# Mutating an antibody Fv against human USP19

The target is a portion of human ubiquitin carboxyl-terminal hydrolase 19 (USP19): LAFVKNDSYEKGPDSVVVHVYVKEICRDTSRVLFREQDFTLIFQTRDGNFLRLHPGCGPHTTFRWQVKLRNLIEPEQCTFCFTASRIDICLRKRQSQRWGGLE

The starting binder is an antibody Fv: VH: QVQLVQSGAEVKKPGSSVKVSCKASGYYFENYAISWVRQAPGQGLEWMGRIMPEWGTANYAQKFQGRVTITADKSTSTAYMELSSLRSEDTAVYYCARTYEYTSSEYYFDYWGQGTTVTVSS VL: QSVLTQPPSASGTPGQRVTISCSGSSSNIGSNYVNWYQQLPGTAPKLLIYDNNERPRGVPDRFSGSKSGTSASLAISGLQSEDEADYYCAAWDDSLSGYVFGGGIKLTVL

Co-folded model of the target and the binder:
């Protein structure tokens, strides 16, 4: 499993947004999978700064980052987006409550 | 709510082809693979293949390689399975299933269609 | 012959604990996650257990899965009449480069 630079914040009562700071994501081989209390980011990247932190890895290495969540989500209402500079993940909370943290 | 709705029953002659559709709703279609699994009368489940919509190539069980084609249309959230050169032993119920896929070798089928009966008779 | 071996049938009475077995090899169960599917008579299969021992939403905790070496087990405690169904183990097989199911086991509740 990869370590990735990340942060998160609660967006209103219903959502948590997670930012993952990895550039140059290969869209064709990368995705985010959701379950009731976790998500898994699966990705390939050409980001040189990221790859330097993972000796022996390259652009064809498949990285996996899984997060066990503090509270339940609705997996089918969660989304993700690959941007030029990062990966944005939007988690839909099952209950409209403050989490106080991602994990 | 996740739903996979398949096309209706088919009666086919040996040597012909059948194309079964599987329309997905209630989730982001491109986030999950779709697999096809069949079940002959009184028999067990048999995996045929899977596709990642738009971004991946389909993979097929060796038994069906060369006869099966699995495709997906992201604009209609619909997957298709076409089986050619039909034989009587292809008589079965054909299911599509949403596939939670970590890798091409790590996955499971979390939602299933209702099944499509294909009968091949002379 | 199925790549994964299951007994063809099992039975129990309401309230009983039953265990359903599944035998494979190093190329499937020994290396890869085991999943379990339930098929009620006349219906499509349903995911019962994933990743060896995890339950999806809506599956009662009286269903439990385990894996040891190249074998897997599904345990059902507090057996109920609605548990009468066919049960399939499944896993990816590295040698065949394909997903494989057990032959299925018919559970009868007497």

Binder residues carry the prefix H: (heavy chain) or L: (light chain), and target residues carry none. Numbering is sequential along each chain, not by an antibody scheme. All structures and binding effects are computed rather than measured, and they may be mistaken.

The site lies largely on strands, where the basic R31, R35 and R64 mix with the hydrophobic L33, F34 and F80. A short helix adds E76 and Q77. Each variant is built on the best design so far, called the reference, and compared with it.

1. H:T103S removes a methyl group from a CDR-H3 threonine that only grazes R31 and R64. The mutation weakens predicted binding. The variant cannot be placed reliably on the target, so contacts offer no explanation.

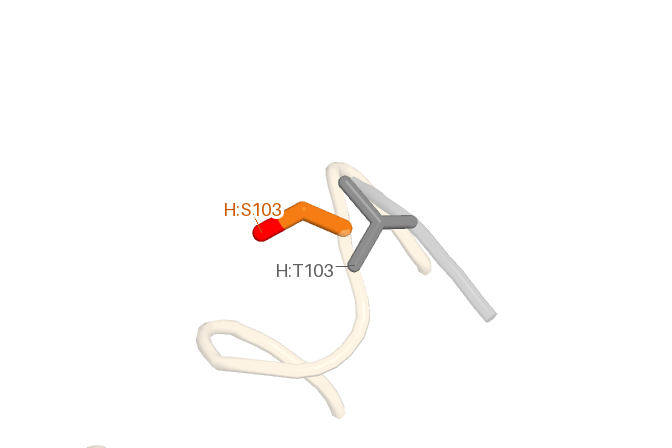
H:T103S, with the old side chain in gray laid onto the new pose and the new one in orange; target residues, blue in other close-ups, are too distant to be drawn. In every panel, a dashed line is a polar contact in that particular model; some don't hold up in repeat predictions, and the text doesn't count them.

2. H:T103W puts a large indole at the same position, on the fringe of R31 and R64. For binding to the target, this is predicted to be harmful. No dependable pose emerges, but with both serine and tryptophan faring worse, size alone seems a poor guide here.

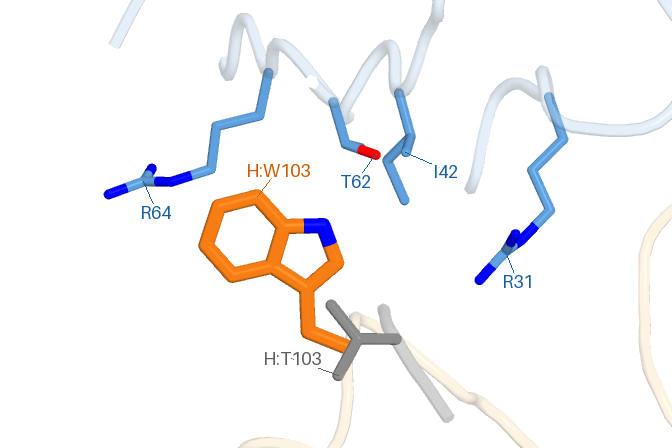
H:T103W with target residues R31, I42, T62 and R64.

3. L:Y50K replaces a framework tyrosine that rests against R35. The bottom line is poorer predicted binding, and the starting design remains the reference. The new geometry is uncertain, though trading an aromatic ring for a positive charge beside an arginine plausibly costs packing and adds repulsion.

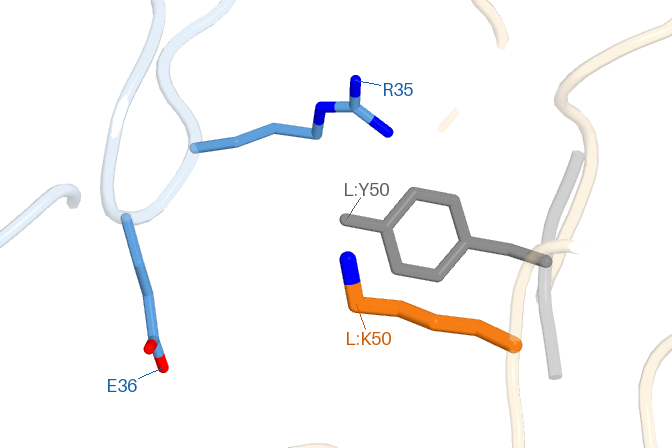
L:Y50K with target residues R35 and E36.

4. H:T103D makes the threonine near R31 and R64 acidic. It improves predicted binding and enters the reference. The aspartate only brushes R64, but its surroundings shift. The H:Y102 backbone now hydrogen-bonds to R64 instead of R31, and H:Y32 meets L33 and bonds to the F34 backbone. H:Y102 loses its bond to R35, and H:E106 its salt bridge to R64. A negative charge probably suits this basic patch in a way that neutral serine and tryptophan cannot, even without a direct salt bridge.

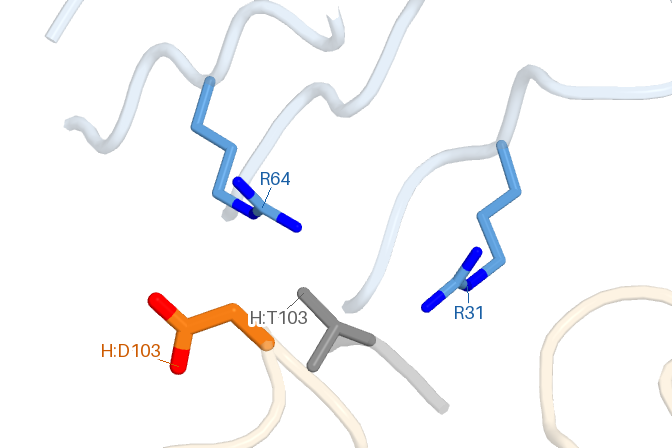
H:T103D with target residues R31 and R64.

5. H:Y100D replaces a CDR-H3 tyrosine lying against L33 and R35. For predicted binding, it is very harmful. The model gives no trustworthy pose. A short carboxylate presumably cannot cover the leucine as a ring does, whatever its attraction to R35.

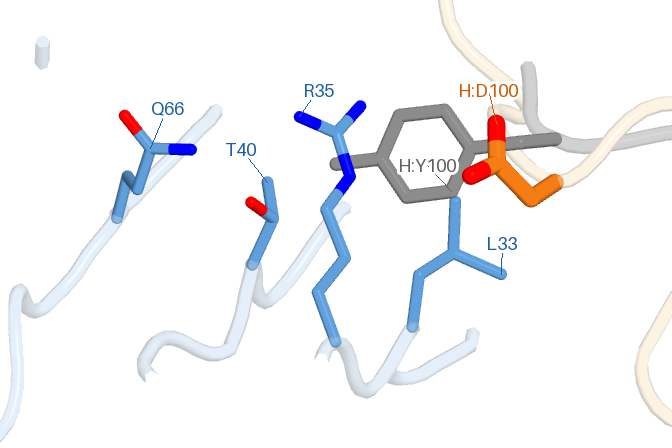
H:Y100D with target residues L33, R35, T40 and Q66.

6. H:M52I exchanges a CDR-H2 methionine that leans on R31. The result is improved predicted binding, and the mutation is carried forward. Isoleucine keeps the R31 contact. Elsewhere H:Y28 reaches E76 and H:N31 moves from F80 to F34, while H:Y32 leaves L33 and H:W55 loses a bond to the D28 backbone. The stiffer, branched side chain may seat the loop better, but the contacts do not settle the cause.

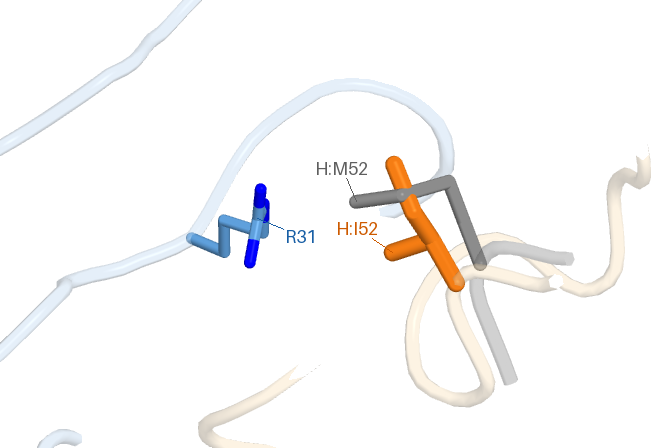
H:M52I with target residue R31.

7. H:N31K alters a CDR-H1 asparagine that touches F34 and hydrogen-bonds to the C78 backbone. It greatly weakens modelled binding. Lysine gives up both interactions and lies against F80. H:Y27 and H:Y28 also lose contacts with the helix at E76 and Q77, and gains elsewhere do not compensate. The compact amide probably anchors this loop in a way that a long, charged side chain cannot.

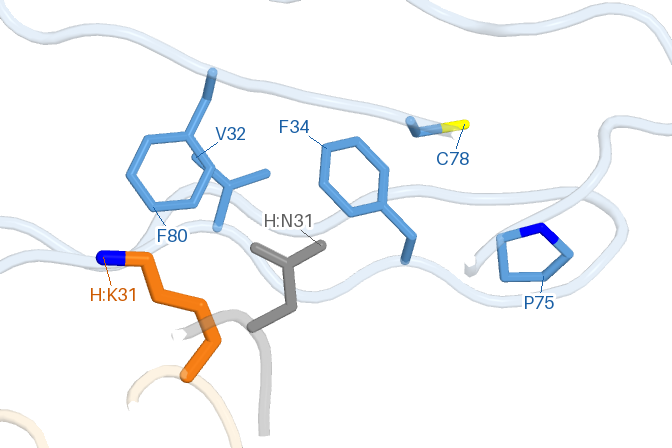
H:N31K with target residues V32, F34, P75, C78 and F80.

8. L:R57Y replaces a CDR-L2 arginine that contacts E36 and forms a salt bridge with E74, but sits near the like-charged R94. For binding, the mutation is computed to be harmful. Tyrosine merely skims E36. The attraction to the acidic residues apparently outweighs any repulsion from R94.

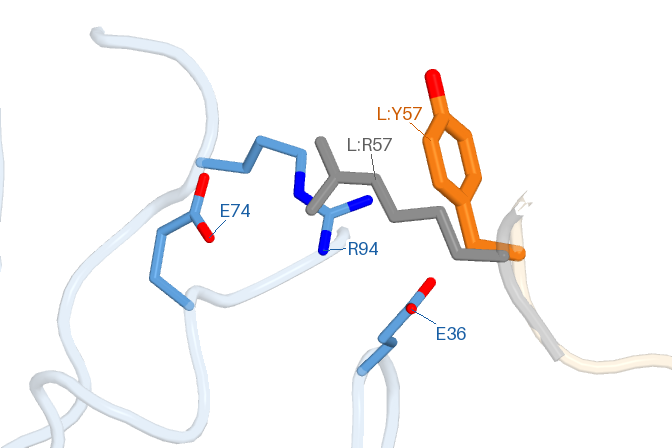
L:R57Y with target residues E36, E74 and R94.

9. H:E54I changes a CDR-H2 glutamate in faint contact with R27, S30, R31 and F80. The bottom line is improved predicted binding, so this variant becomes the reference. Isoleucine nestles against R31 and F80, although H:Y28 loses its E76 contact. The phenyl ring and the arginine's aliphatic stem likely offer a surface better used by a hydrophobic side chain than by a loosely held acid.

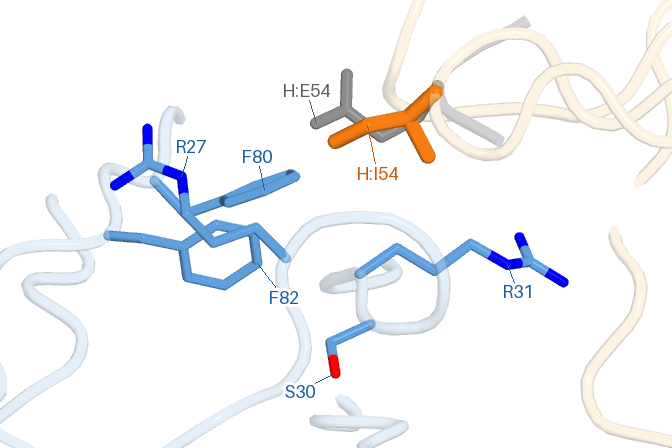
H:E54I with target residues R27, S30, R31, F80 and F82.

10. H:Y102D replaces a CDR-H3 tyrosine that covers T40 and R64 and bonds to R64 through its own backbone. It weakens predicted binding. Aspartate contacts L33 and R64 and forms a salt bridge with the latter, but the T40 contact and backbone bond disappear. The ion pair seems not to repay those losses.

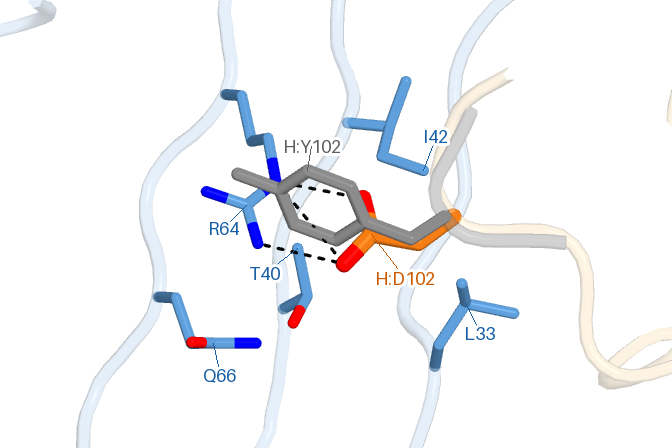
H:Y102D with target residues L33, T40, I42, R64 and Q66.

11. H:W55T shrinks a CDR-H2 tryptophan that spans D28 to R31 and hydrogen-bonds to the S30 backbone. For predicted binding, it is essentially inconsequential, and the reference keeps tryptophan. Threonine touches only T29. Meanwhile H:Y28 gains F80 and H:N31 engages R31, as H:Y27 leaves E76 and H:Y28 leaves Q77 and C78. Either these shifts compensate, or the indole contributes less than its footprint suggests.

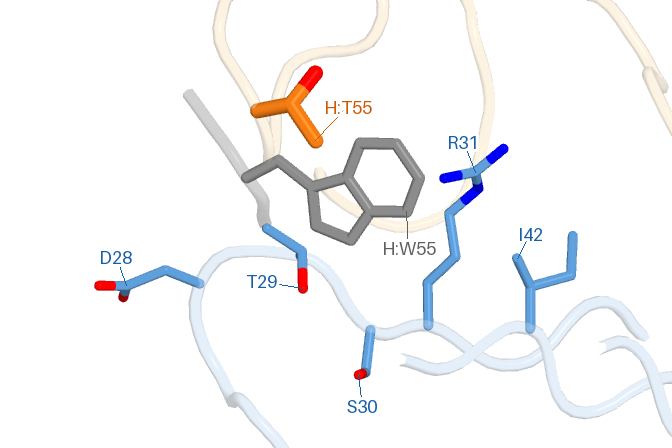
H:W55T with target residues D28, T29, S30, R31 and I42.

12. H:E101M neutralizes a CDR-H3 glutamate whose backbone hydrogen-bonds to R31. The result is far poorer predicted binding. The backbone bond survives, and CDR-H1 shifts much as it does with the tolerated H:W55T, so the contacts do not explain the drop. One possibility is lost long-range attraction to the target's arginines.

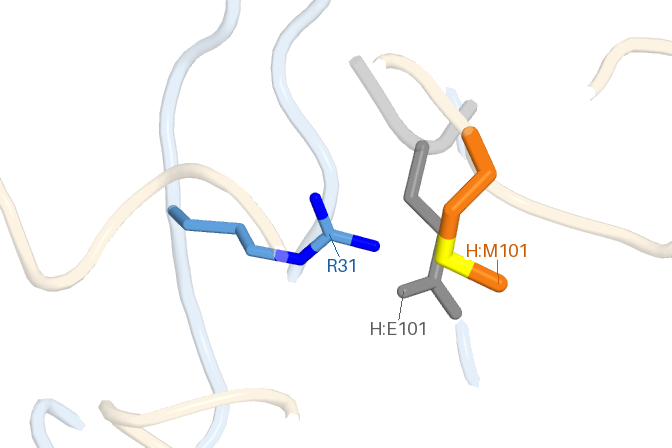
H:E101M with target residue R31.

13. H:Y100Q puts a neutral amide in place of the tyrosine on L33 and R35. It sharply weakens predicted binding, and the pose is left unresolved. Since glutamine and aspartate both fare badly, loss of the ring is a likelier cause than the added charge of H:Y100D.

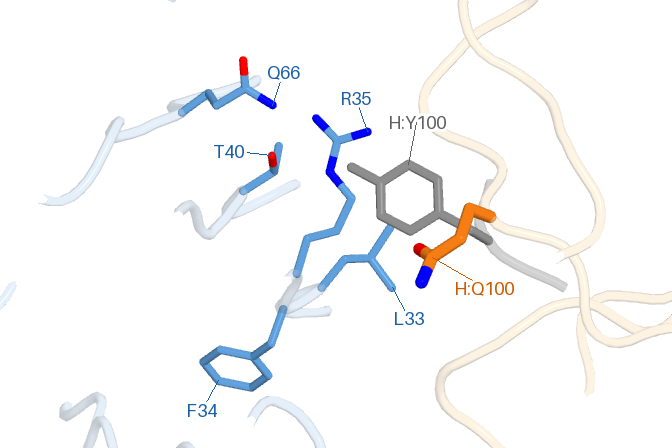
H:Y100Q with target residues L33, F34, R35, T40 and Q66.

14. H:Y28N shortens a CDR-H1 tyrosine that lies along Q77, C78 and T79. For binding to the target, it is predicted to be harmful. Asparagine scarcely reaches F80, H:Y27 leaves E76, and H:N31 trades F34 and C78 for R31 and V32. The tyrosine probably both supplies packing and holds its loop in position.

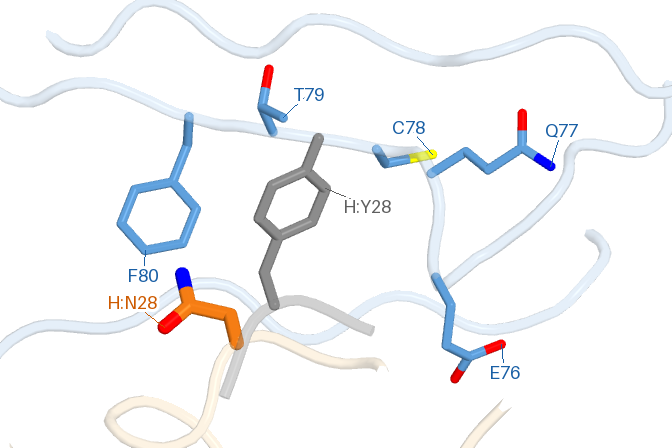
H:Y28N with target residues E76, Q77, C78, T79 and F80.

The best design is H:M52I + H:E54I + H:T103D. It has a confidently modelled interface and ranks far above the start in predicted binding.

Its sequence is: VH: QVQLVQSGAEVKKPGSSVKVSCKASGYYFENYAISWVRQAPGQGLEWMGRIIPIWGTANYAQKFQGRVTITADKSTSTAYMELSSLRSEDTAVYYCARTYEYDSSEYYFDYWGQGTTVTVSS VL: QSVLTQPPSASGTPGQRVTISCSGSSSNIGSNYVNWYQQLPGTAPKLLIYDNNERPRGVPDRFSGSKSGTSASLAISGLQSEDEADYYCAAWDDSLSGYVFGGGIKLTVL

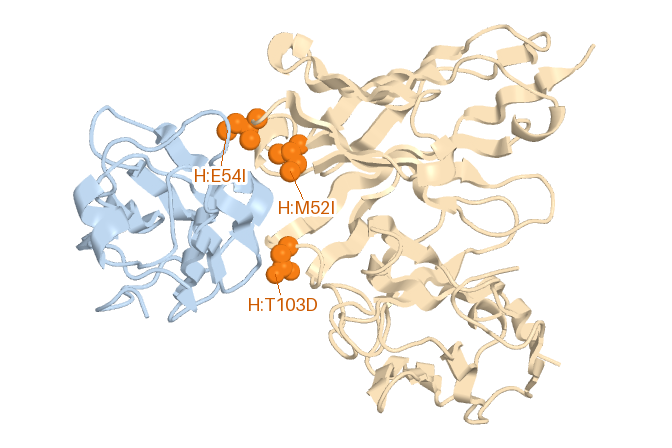
The whole final complex, with the target in pale blue, the binder in pale orange and the side chains of H:M52I + H:E54I + H:T103D as orange spheres.

Against this target, the predictions favor aromatic and hydrophobic packing combined with selectively placed charge. Tyrosines carry much of the interface: H:Y100 on L33 and R35 above all, then H:Y102 on T40 and R64, and H:Y28 along Q77 to T79. The small amide of H:N31 suits the C78 backbone, and branched hydrophobic residues at H:52 and H:54 suit R31, with the latter also reaching F80. H:55 tolerates either tryptophan or threonine.

Acids are favored at H:101 and H:103, near the target's arginines, and arginine at L:57, opposite E74. The final model also pairs H:R98 with E76, and H:E106 and L:D51 with R35, though no variant tests these. The predictions argue against lysine at H:31 or L:50, against removing the acid at H:101, and against trading a well-packed tyrosine for a smaller polar residue, even one that gains a salt bridge.